# Reading a minibinder interface on a CHRD domain-containing protein

The target was a CHRD domain-containing protein from an Actinomycetes bacterium, possibly just one domain of it. The site combined a largely hydrophobic helical stretch with strand residues and their neighboring loops.

Target sequence: MSVSSGEKGERMHRRSLLAATVLAALATVGTAGARPDGGDQGTMCVHNTRLVAANETTGSTSTAKGHAQIKVQNDGAIQWKVFVLNRDGETFFAGHVHVGLVGVAGPVVLPLHLGPATTARQIRDRGESSASTTLGAAICTNPSNYYVNYHTTAFPGGAIRGQLG

Starting 75-residue minibinder: MITLPELYIKLYAYGQSELAQIVFLVYDALSEEDAREFLAEISRVDPDDKEAFVREVKRVAEEFARKLEREAAAQ

A model of the two together, with the target as the first chain:
């Protein structure tokens, strides 16, 4: 991300919102919150992307390949279906949507539901979140600002990645 | 010293998936120096002592999240 005086102010503002969100979440940590009920709401947009190491900013040499579909419902709920072929048994531990243009590493905006770390040869991650309806609309408007990635113990900053637009 | 992936995986193994996600978010937002300190503080507790480990991770995550909040407010 290129930084200027105005952009520096925006970055600091986003960090303040992140910190407040994290502190609120820590105060309420317990069982997972109620899942949003997306129901049959119609589709605002659908984006498919391939996840490959060459798209990462970490110098990843991962041999895993994946495909991610992000679907945003009209009420802003975000659904995903991800498949990763992990032929060499890499240890995957997390997956996210991040904000960032091609070649730029940016912050997490949506944790996906990979679950416990896995070396499985075939990995599926499916879920839904209505935690931020603003995020869903933003993805539909400017999908190229966002990417899906997965992290391995070898590449904690990211192993395989694909832009949504 | 504990690494971010080791920390995240251990928290999941302890049934602390939400805390693991919070820890990742905090770590991701910290400067390189603060991220090292974050892991160093957590490394002082035995990761195999589940109750103490989870308690200490929560405390340290809150400490560094408040640091982020103070730094953002100072701008």
């Amino acid at each position: 991300m290129s930084v200027s005086s105005g952009e520096k102010g925006e970055r600091m503002h986003r960090r303040s919102l992140l910190a407040a969100t994290v502190l609120a979440a820590l105060a309420t940590v317990g069982t997972a919150g109620a899942r949003p009920d997306g129901g049959d709401q119609g589709t605002m947009c659908v984006h498919n992307t391939r996840l490959v190491a060459a798209n990462e900013t970490t110098g990843s040499t991962s041999t895993a390949k994946g495909h991610a579909q992000i679907k945003v419902q009209n009420d802003g709920a975000i659904q995903w279906k991800v498949f990763v072929l992990n032929r060499d048994g890499e240890t995957f531990f997390a997956g996210h949507v991040h904000v960032g243009l091609v070649g730029v590493a940016g912050p997490v905006v949506l944790p996906l539901h990979l679950g416990p770390a896995t070396t499985a040869r075939q990995i599926r991650d499916r879920g839904e979140s209505s935690a931020s309806t603003t995020l869903g609309a933003a993805i539909c408007t400017n999908p190229s600002n966002y990417y899906v990635n997965y992290h391995t113990t070898a590449f904690p900053g990211g192993a395989i990645r694909g832009q949504l637009g | 010293m504990i690494t971010l992936p080791e920390l995240y995986i251990k928290l999941y193994a302890y049934g602390q998936s939400e805390l693991a996600q919070i820890v990742f978010l905090v770590y991701d937002a910290l400067s390189e120096e603060d991220a090292r300190e974050f892991l160093a503080e957590i490394s002082r507790v035995d990761p195999d002592d589940k109750e103490a480990f989870v308690r200490e991770v929560k405390r340290v995550a809150e400490e560094f999240a408040r640091k982020l909040e103070r730094e953002a407010a100072a701008q």

All the structures, and every gain, loss or tie described here, came from computation rather than measurement. Mutations always refer to the binder, and each trial was built on and compared with the current lead, initially the starting design.

## Trial 1: P5L

Binder P5, in helix 1, rested against target F93, T153 and P156. P5L gave a large predicted loss, leaving no reliable binding pose. Proline's compact ring probably fitted a space that a projecting leucine could not.

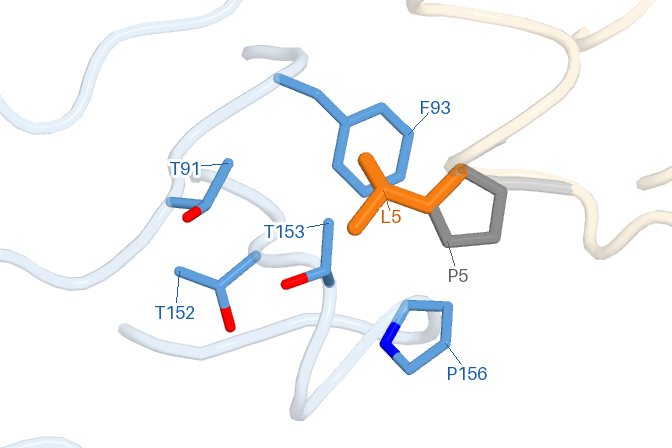
P5L overlaid on the earlier pose near target F93, T153 and P156, with the old side chain gray, the new one orange and target residues blue. Only one of the repeated predictions is pictured each time, with dashes for its possible hydrogen bonds; the description keeps to bonds found in a majority of the models.

## Trial 2: P5K

P5K put lysine in place of the same proline beside target F93, T153 and P156. Predicted binding was much weaker, and the model could not place the binder with confidence. A long, charged side chain seemed a poor match for this mostly nonpolar patch.

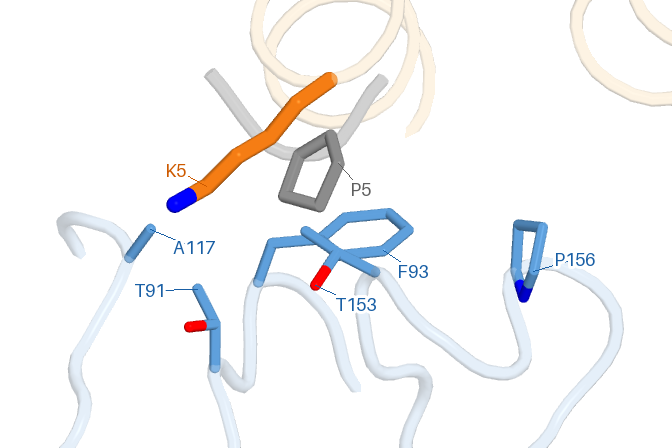
P5K with target F93, A117, T153 and P156.

## Trial 3: Y8F + D28M

Binder Y8, in helix 1, lay against target F93 and A94, while D28, in helix 2, only grazed target P107 and V108. Y8F + D28M was computed to be strongly unfavorable. No dependable pose emerged, and the cost of removing the tyrosine hydroxyl could not be separated from that of adding methionine.

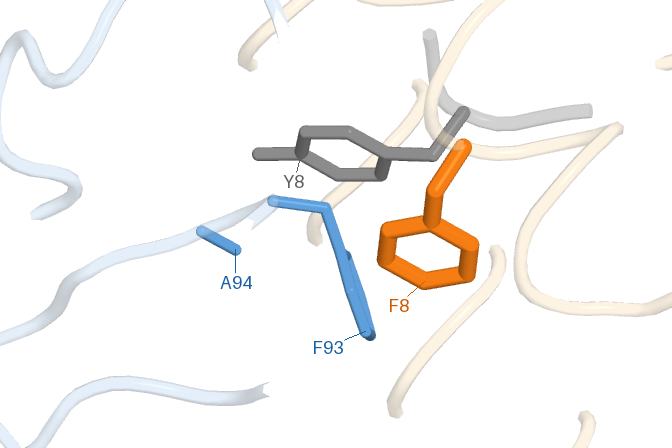
Y8F beside target F93 and A94.

## Trial 4: K58L

K58L changed a helix 4 lysine that just brushed target V29. Computed binding stayed about level, so the mutation was not kept. The leucine only skimmed target L26, and binder A61 lost its contact with that residue. The position was probably too peripheral for added hydrophobicity to pay.

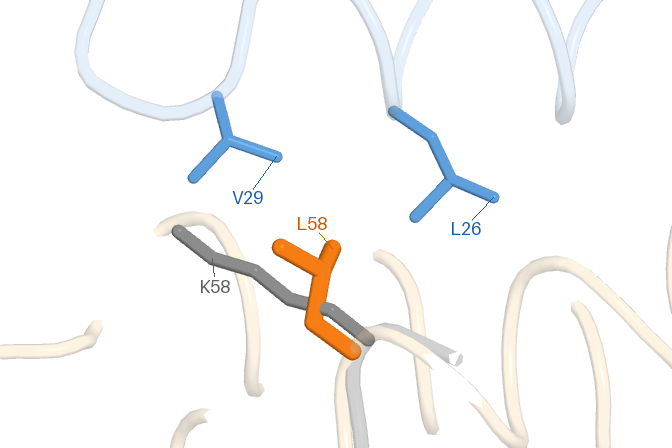
K58L near target L26 and V29.

## Trial 5: Y8M

Y8M alone replaced the binder ring that met target F93 and A94. Computed binding went down sharply, with no trustworthy pose. Methionine is hydrophobic but flexible, and likely could not reproduce tyrosine's broad, rigid face.

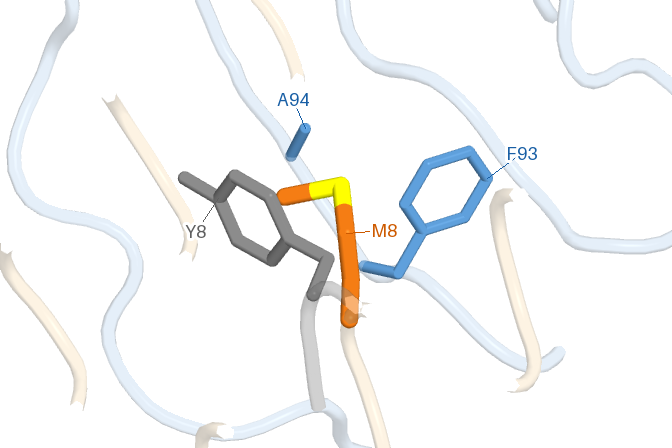
Y8M with target F93 and A94.

## Trial 6: L25M

Binder L25, in helix 2, touched target V108. L25M produced a predicted gain and became the current lead. Methionine retained target V108 and also reached A25 on the target helix, perhaps helping by bridging helix and loop. The gain came even though binder V26, A61 and R66 lost their contacts with that helix.

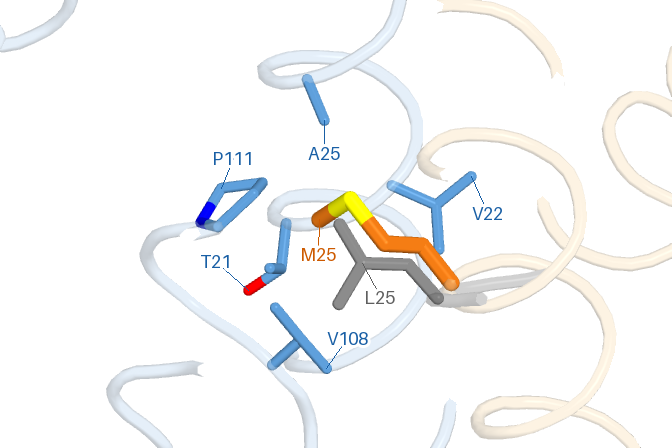
L25M among target V22, A25, V108 and P111.

## Trial 7: I9L

I9L swapped one isomer for another in helix 1, where isoleucine sat against target F93 and A117. The predicted loss was large, and the pose became uncertain. Since size and hydrophobicity hardly changed, the likely issue was shape: isoleucine branches nearer the backbone than leucine does.

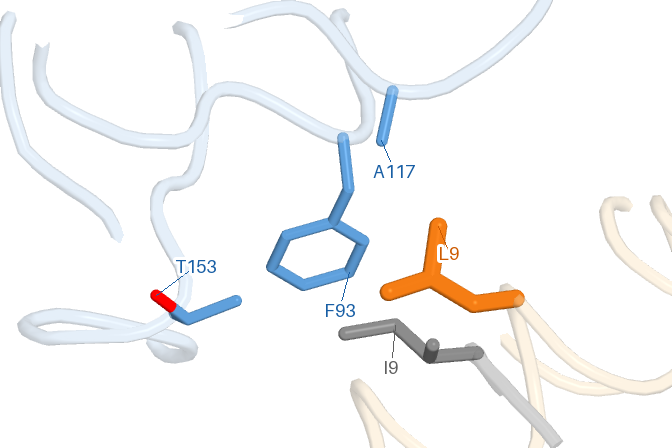
I9L near target F93, A117 and T153.

## Trial 8: K50R

Binder K50, in helix 4, had no consistent contact with the target. With K50R, predicted binding was essentially unchanged, and the current lead stood. Arginine preserved the charge and also stayed off the interface. Elsewhere, binder F24 picked up target A94 and binder V26 regained target V22, without evident benefit.

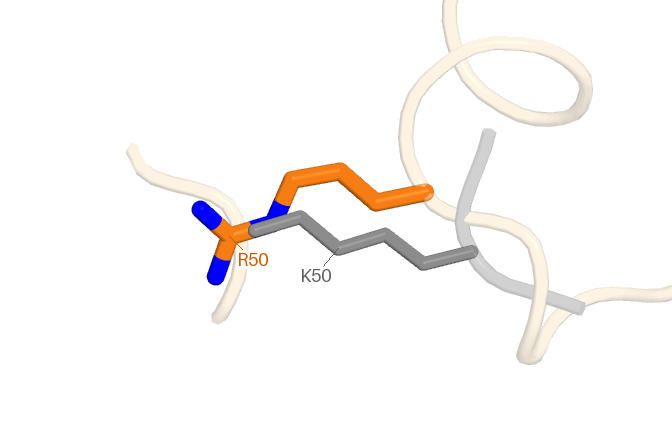
K50R, with no target residue close enough to draw.

## Trial 9: Y12Q + I22Y

Binder Y12, in helix 1, covered target G115 and P116, and I22, in helix 2, contacted target L26 and V29. Y12Q + I22Y was computed to be roughly neutral and was not adopted. Glutamine hydrogen-bonded to the target G115 backbone, the new tyrosine leaned on target L26, and binder Q21 gained a hydrogen bond to target H96. Polar contacts may have offset lost packing, though neither mutation was isolated.

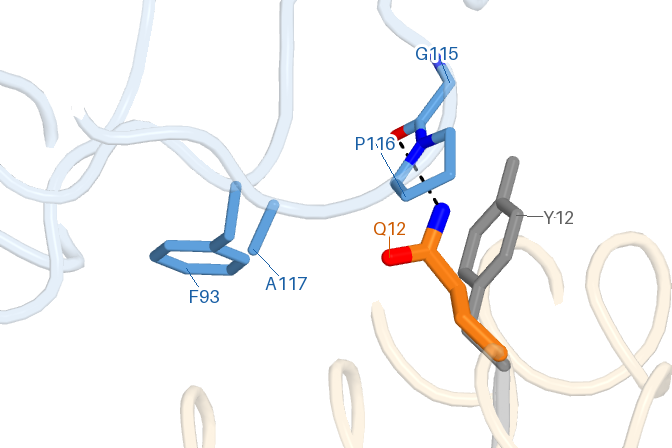
Y12Q beside target G115, P116 and A117.

## Trial 10: Y12L

Y12L substituted leucine for the tyrosine over target G115 and P116. Predicted binding was far weaker, with no convincing pose. Leucine offers neither a flat ring to lay on the loop nor a polar tip to bond with its backbone, which might explain why it fared worse than the glutamine-containing pair.

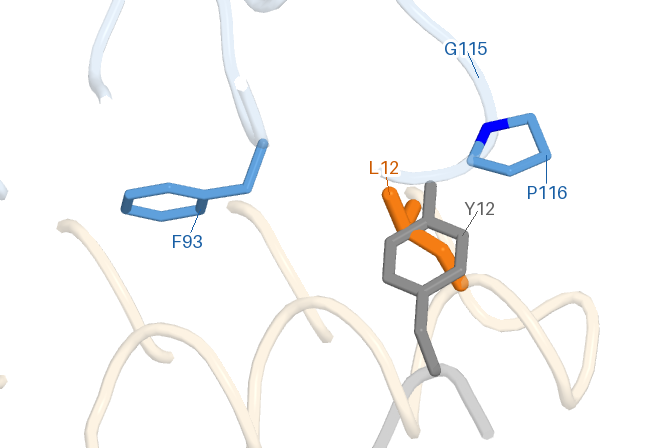
Y12L with target F93, G115 and P116.

## Trial 11: Y8S

Y8S shrank the binder side chain facing target F93 and A94. It was computed to be highly unfavorable. Serine still touched target F93 but not A94, and binder I9 lost F93 too. New contacts from binder Q21, F24 and M25, to the target's L112 backbone, A94 and P111 respectively, did not compensate. A hydroxyl without the ring was apparently not enough.

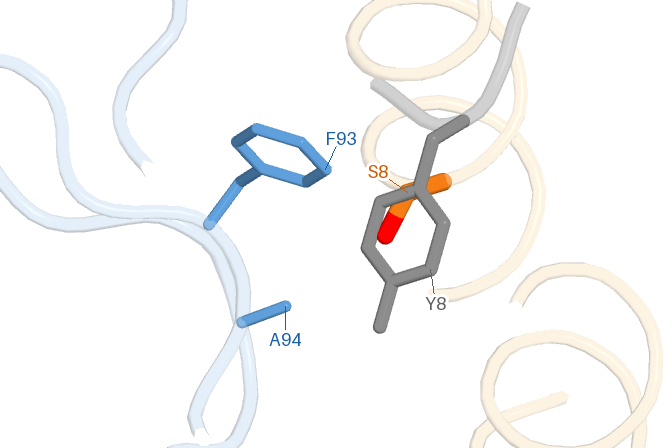
Y8S next to target F93 and A94.

## Trial 12: M25I + E71D

Binder M25 spanned target A25 and V108, whereas E71, in helix 4, made no lasting target contact. Computed binding went up with M25I + E71D, and the pair became the current lead. Isoleucine held both contacts and added target L26, while binder E18 reached target G30 and binder F24 reached target A94. D71 stayed off the interface, making isoleucine the likelier contributor, although this trial could not separate them.

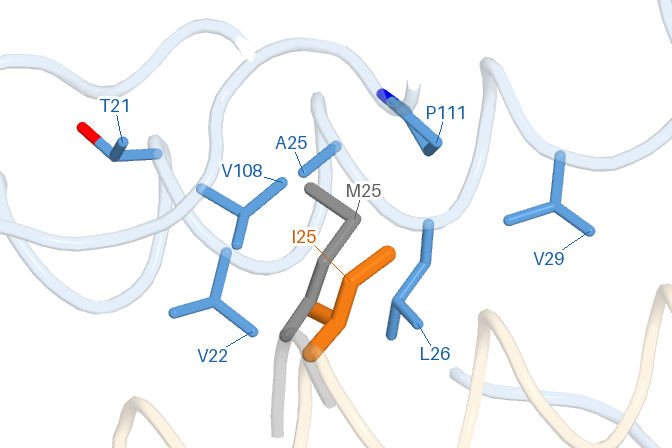
M25I among target A25, L26, V108 and P111.

## Trial 13: A72V

Binder A72, late in helix 4, made only glancing contact with target R15, S16 and A19. A72V brought no appreciable predicted change and was set aside. Valine did settle against target A19, but a small contact at the edge probably mattered little.

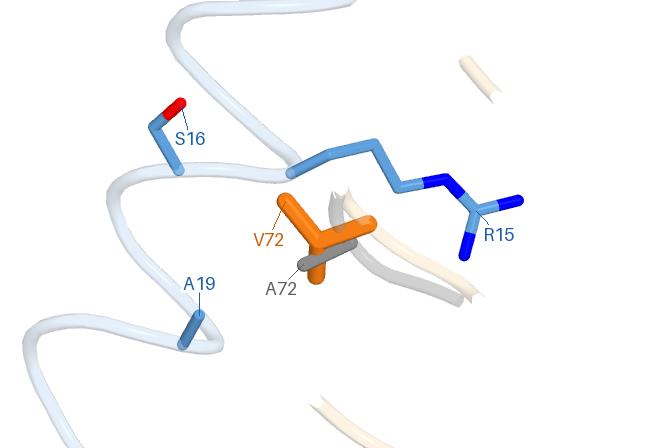
A72V near target R15, S16 and A19.

## Trial 14: I25M

I25M restored methionine, with D71 left in place, where isoleucine had contacted target A25, L26 and V108. The result was a large predicted loss. The pose shifted and methionine kept only target V108. Binder E18 and Q21 lost the target's V29–G30 loop, despite new contacts for binder Q21, I22 and V26 elsewhere.

This isolated position 25 and supported crediting isoleucine in trial 12. Methionine had beaten leucine, but the stiffer, β-branched isoleucine probably held target helix and loop together better still.

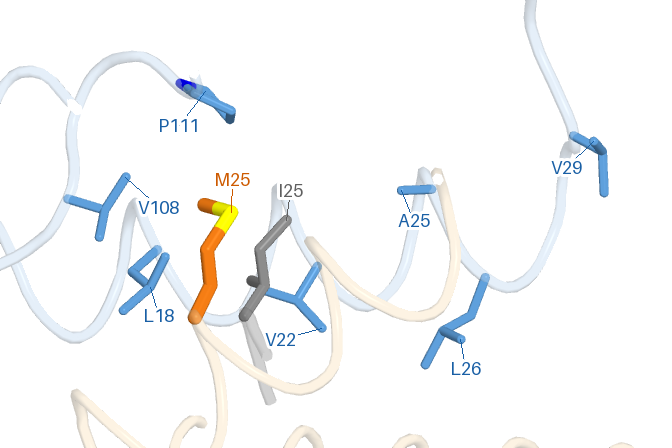
I25M with target A25, L26, V29 and V108.

## Trial 15: P5L

P5L was tried again on the current lead, whose proline still met target F93, T153 and P156. Computed binding again fell steeply, and no credible pose was found. The changes elsewhere had apparently not relaxed the preference for proline.

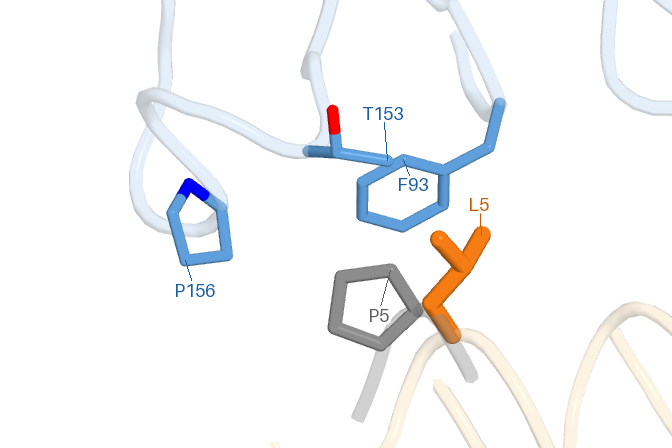
P5L beside target F93, T153 and P156.

## Trial 16: I22V

I22V trimmed the helix 2 residue lying on target L26 and V29. Predicted binding was about the same, so isoleucine stayed. Valine preserved both contacts, suggesting that the extra carbon was dispensable, and binder Q75 picked up target M12.

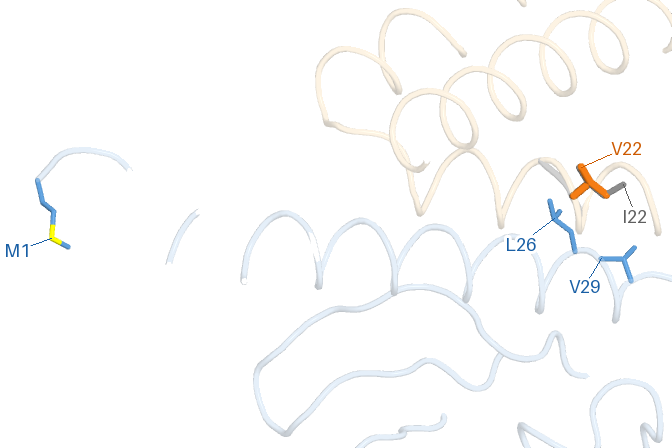
I22V near target L26 and V29.

## Trial 17: D28S

In the current lead, binder D28 hydrogen-bonded to the backbone of target V108. D28S was computed to be favorable and was kept. Serine maintained a hydrogen bond to that backbone and also nestled against target P107. Binder I25, L68 and Q75 gained target P111, V22 and M12, respectively. A small, uncharged side chain likely sat closer to the loop at a lower cost in shed water.

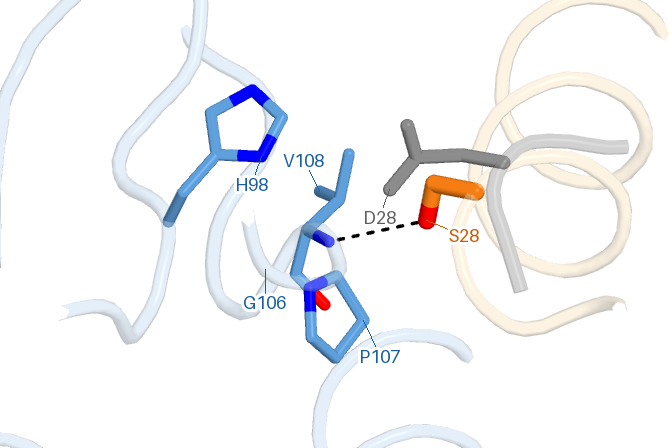
D28S with target H98, P107 and V108.

## What this target wants from a binder

The best design carried L25I + D28S + E71D relative to the start. Its predicted binding was much stronger, with a confidently modelled interface.

Final sequence: MITLPELYIKLYAYGQSELAQIVFIVYSALSEEDAREFLAEISRVDPDDKEAFVREVKRVAEEFARKLERDAAAQ

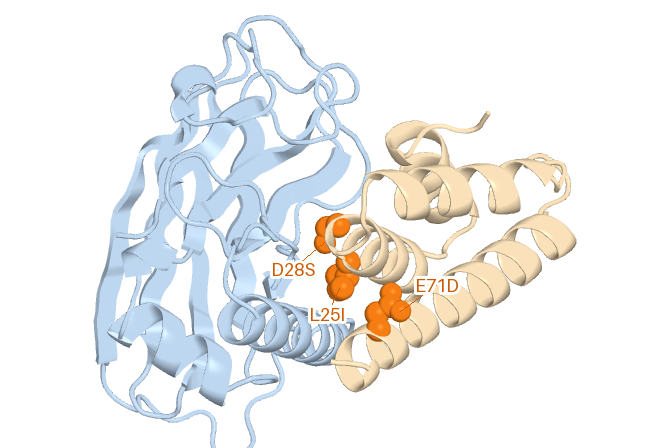
The final complex, with the target pale blue, the binder pale orange and side chains that differ from the start as orange spheres.

The predictions favored preserving binder helix 1 around target F93: compact proline at 5, tyrosine at 8 and β-branched isoleucine at 9. At binder position 12, tyrosine suited the target's G115–P116 loop, and glutamine was tolerated in combination with I22Y.

On binder helix 2, they favored isoleucine at 25, bridging the target helix to V108 and P111, and a small, neutral hydrogen-bonding residue at 28. Either isoleucine or valine served at 22. Binder F24 lay against target F93, A94, H96, V108 and H151, but was never mutated, so its importance was inferred only from contacts.

The changes tried in helix 4 at 50, 58 and 72 made little predicted difference, and D71 had no demonstrated role. The predictions argued most strongly against longer side chains at 5, losing the ring at 8, leucine at 9 or 12, and returning to methionine at 25. Here, shape appeared to matter more than hydrophobicity alone.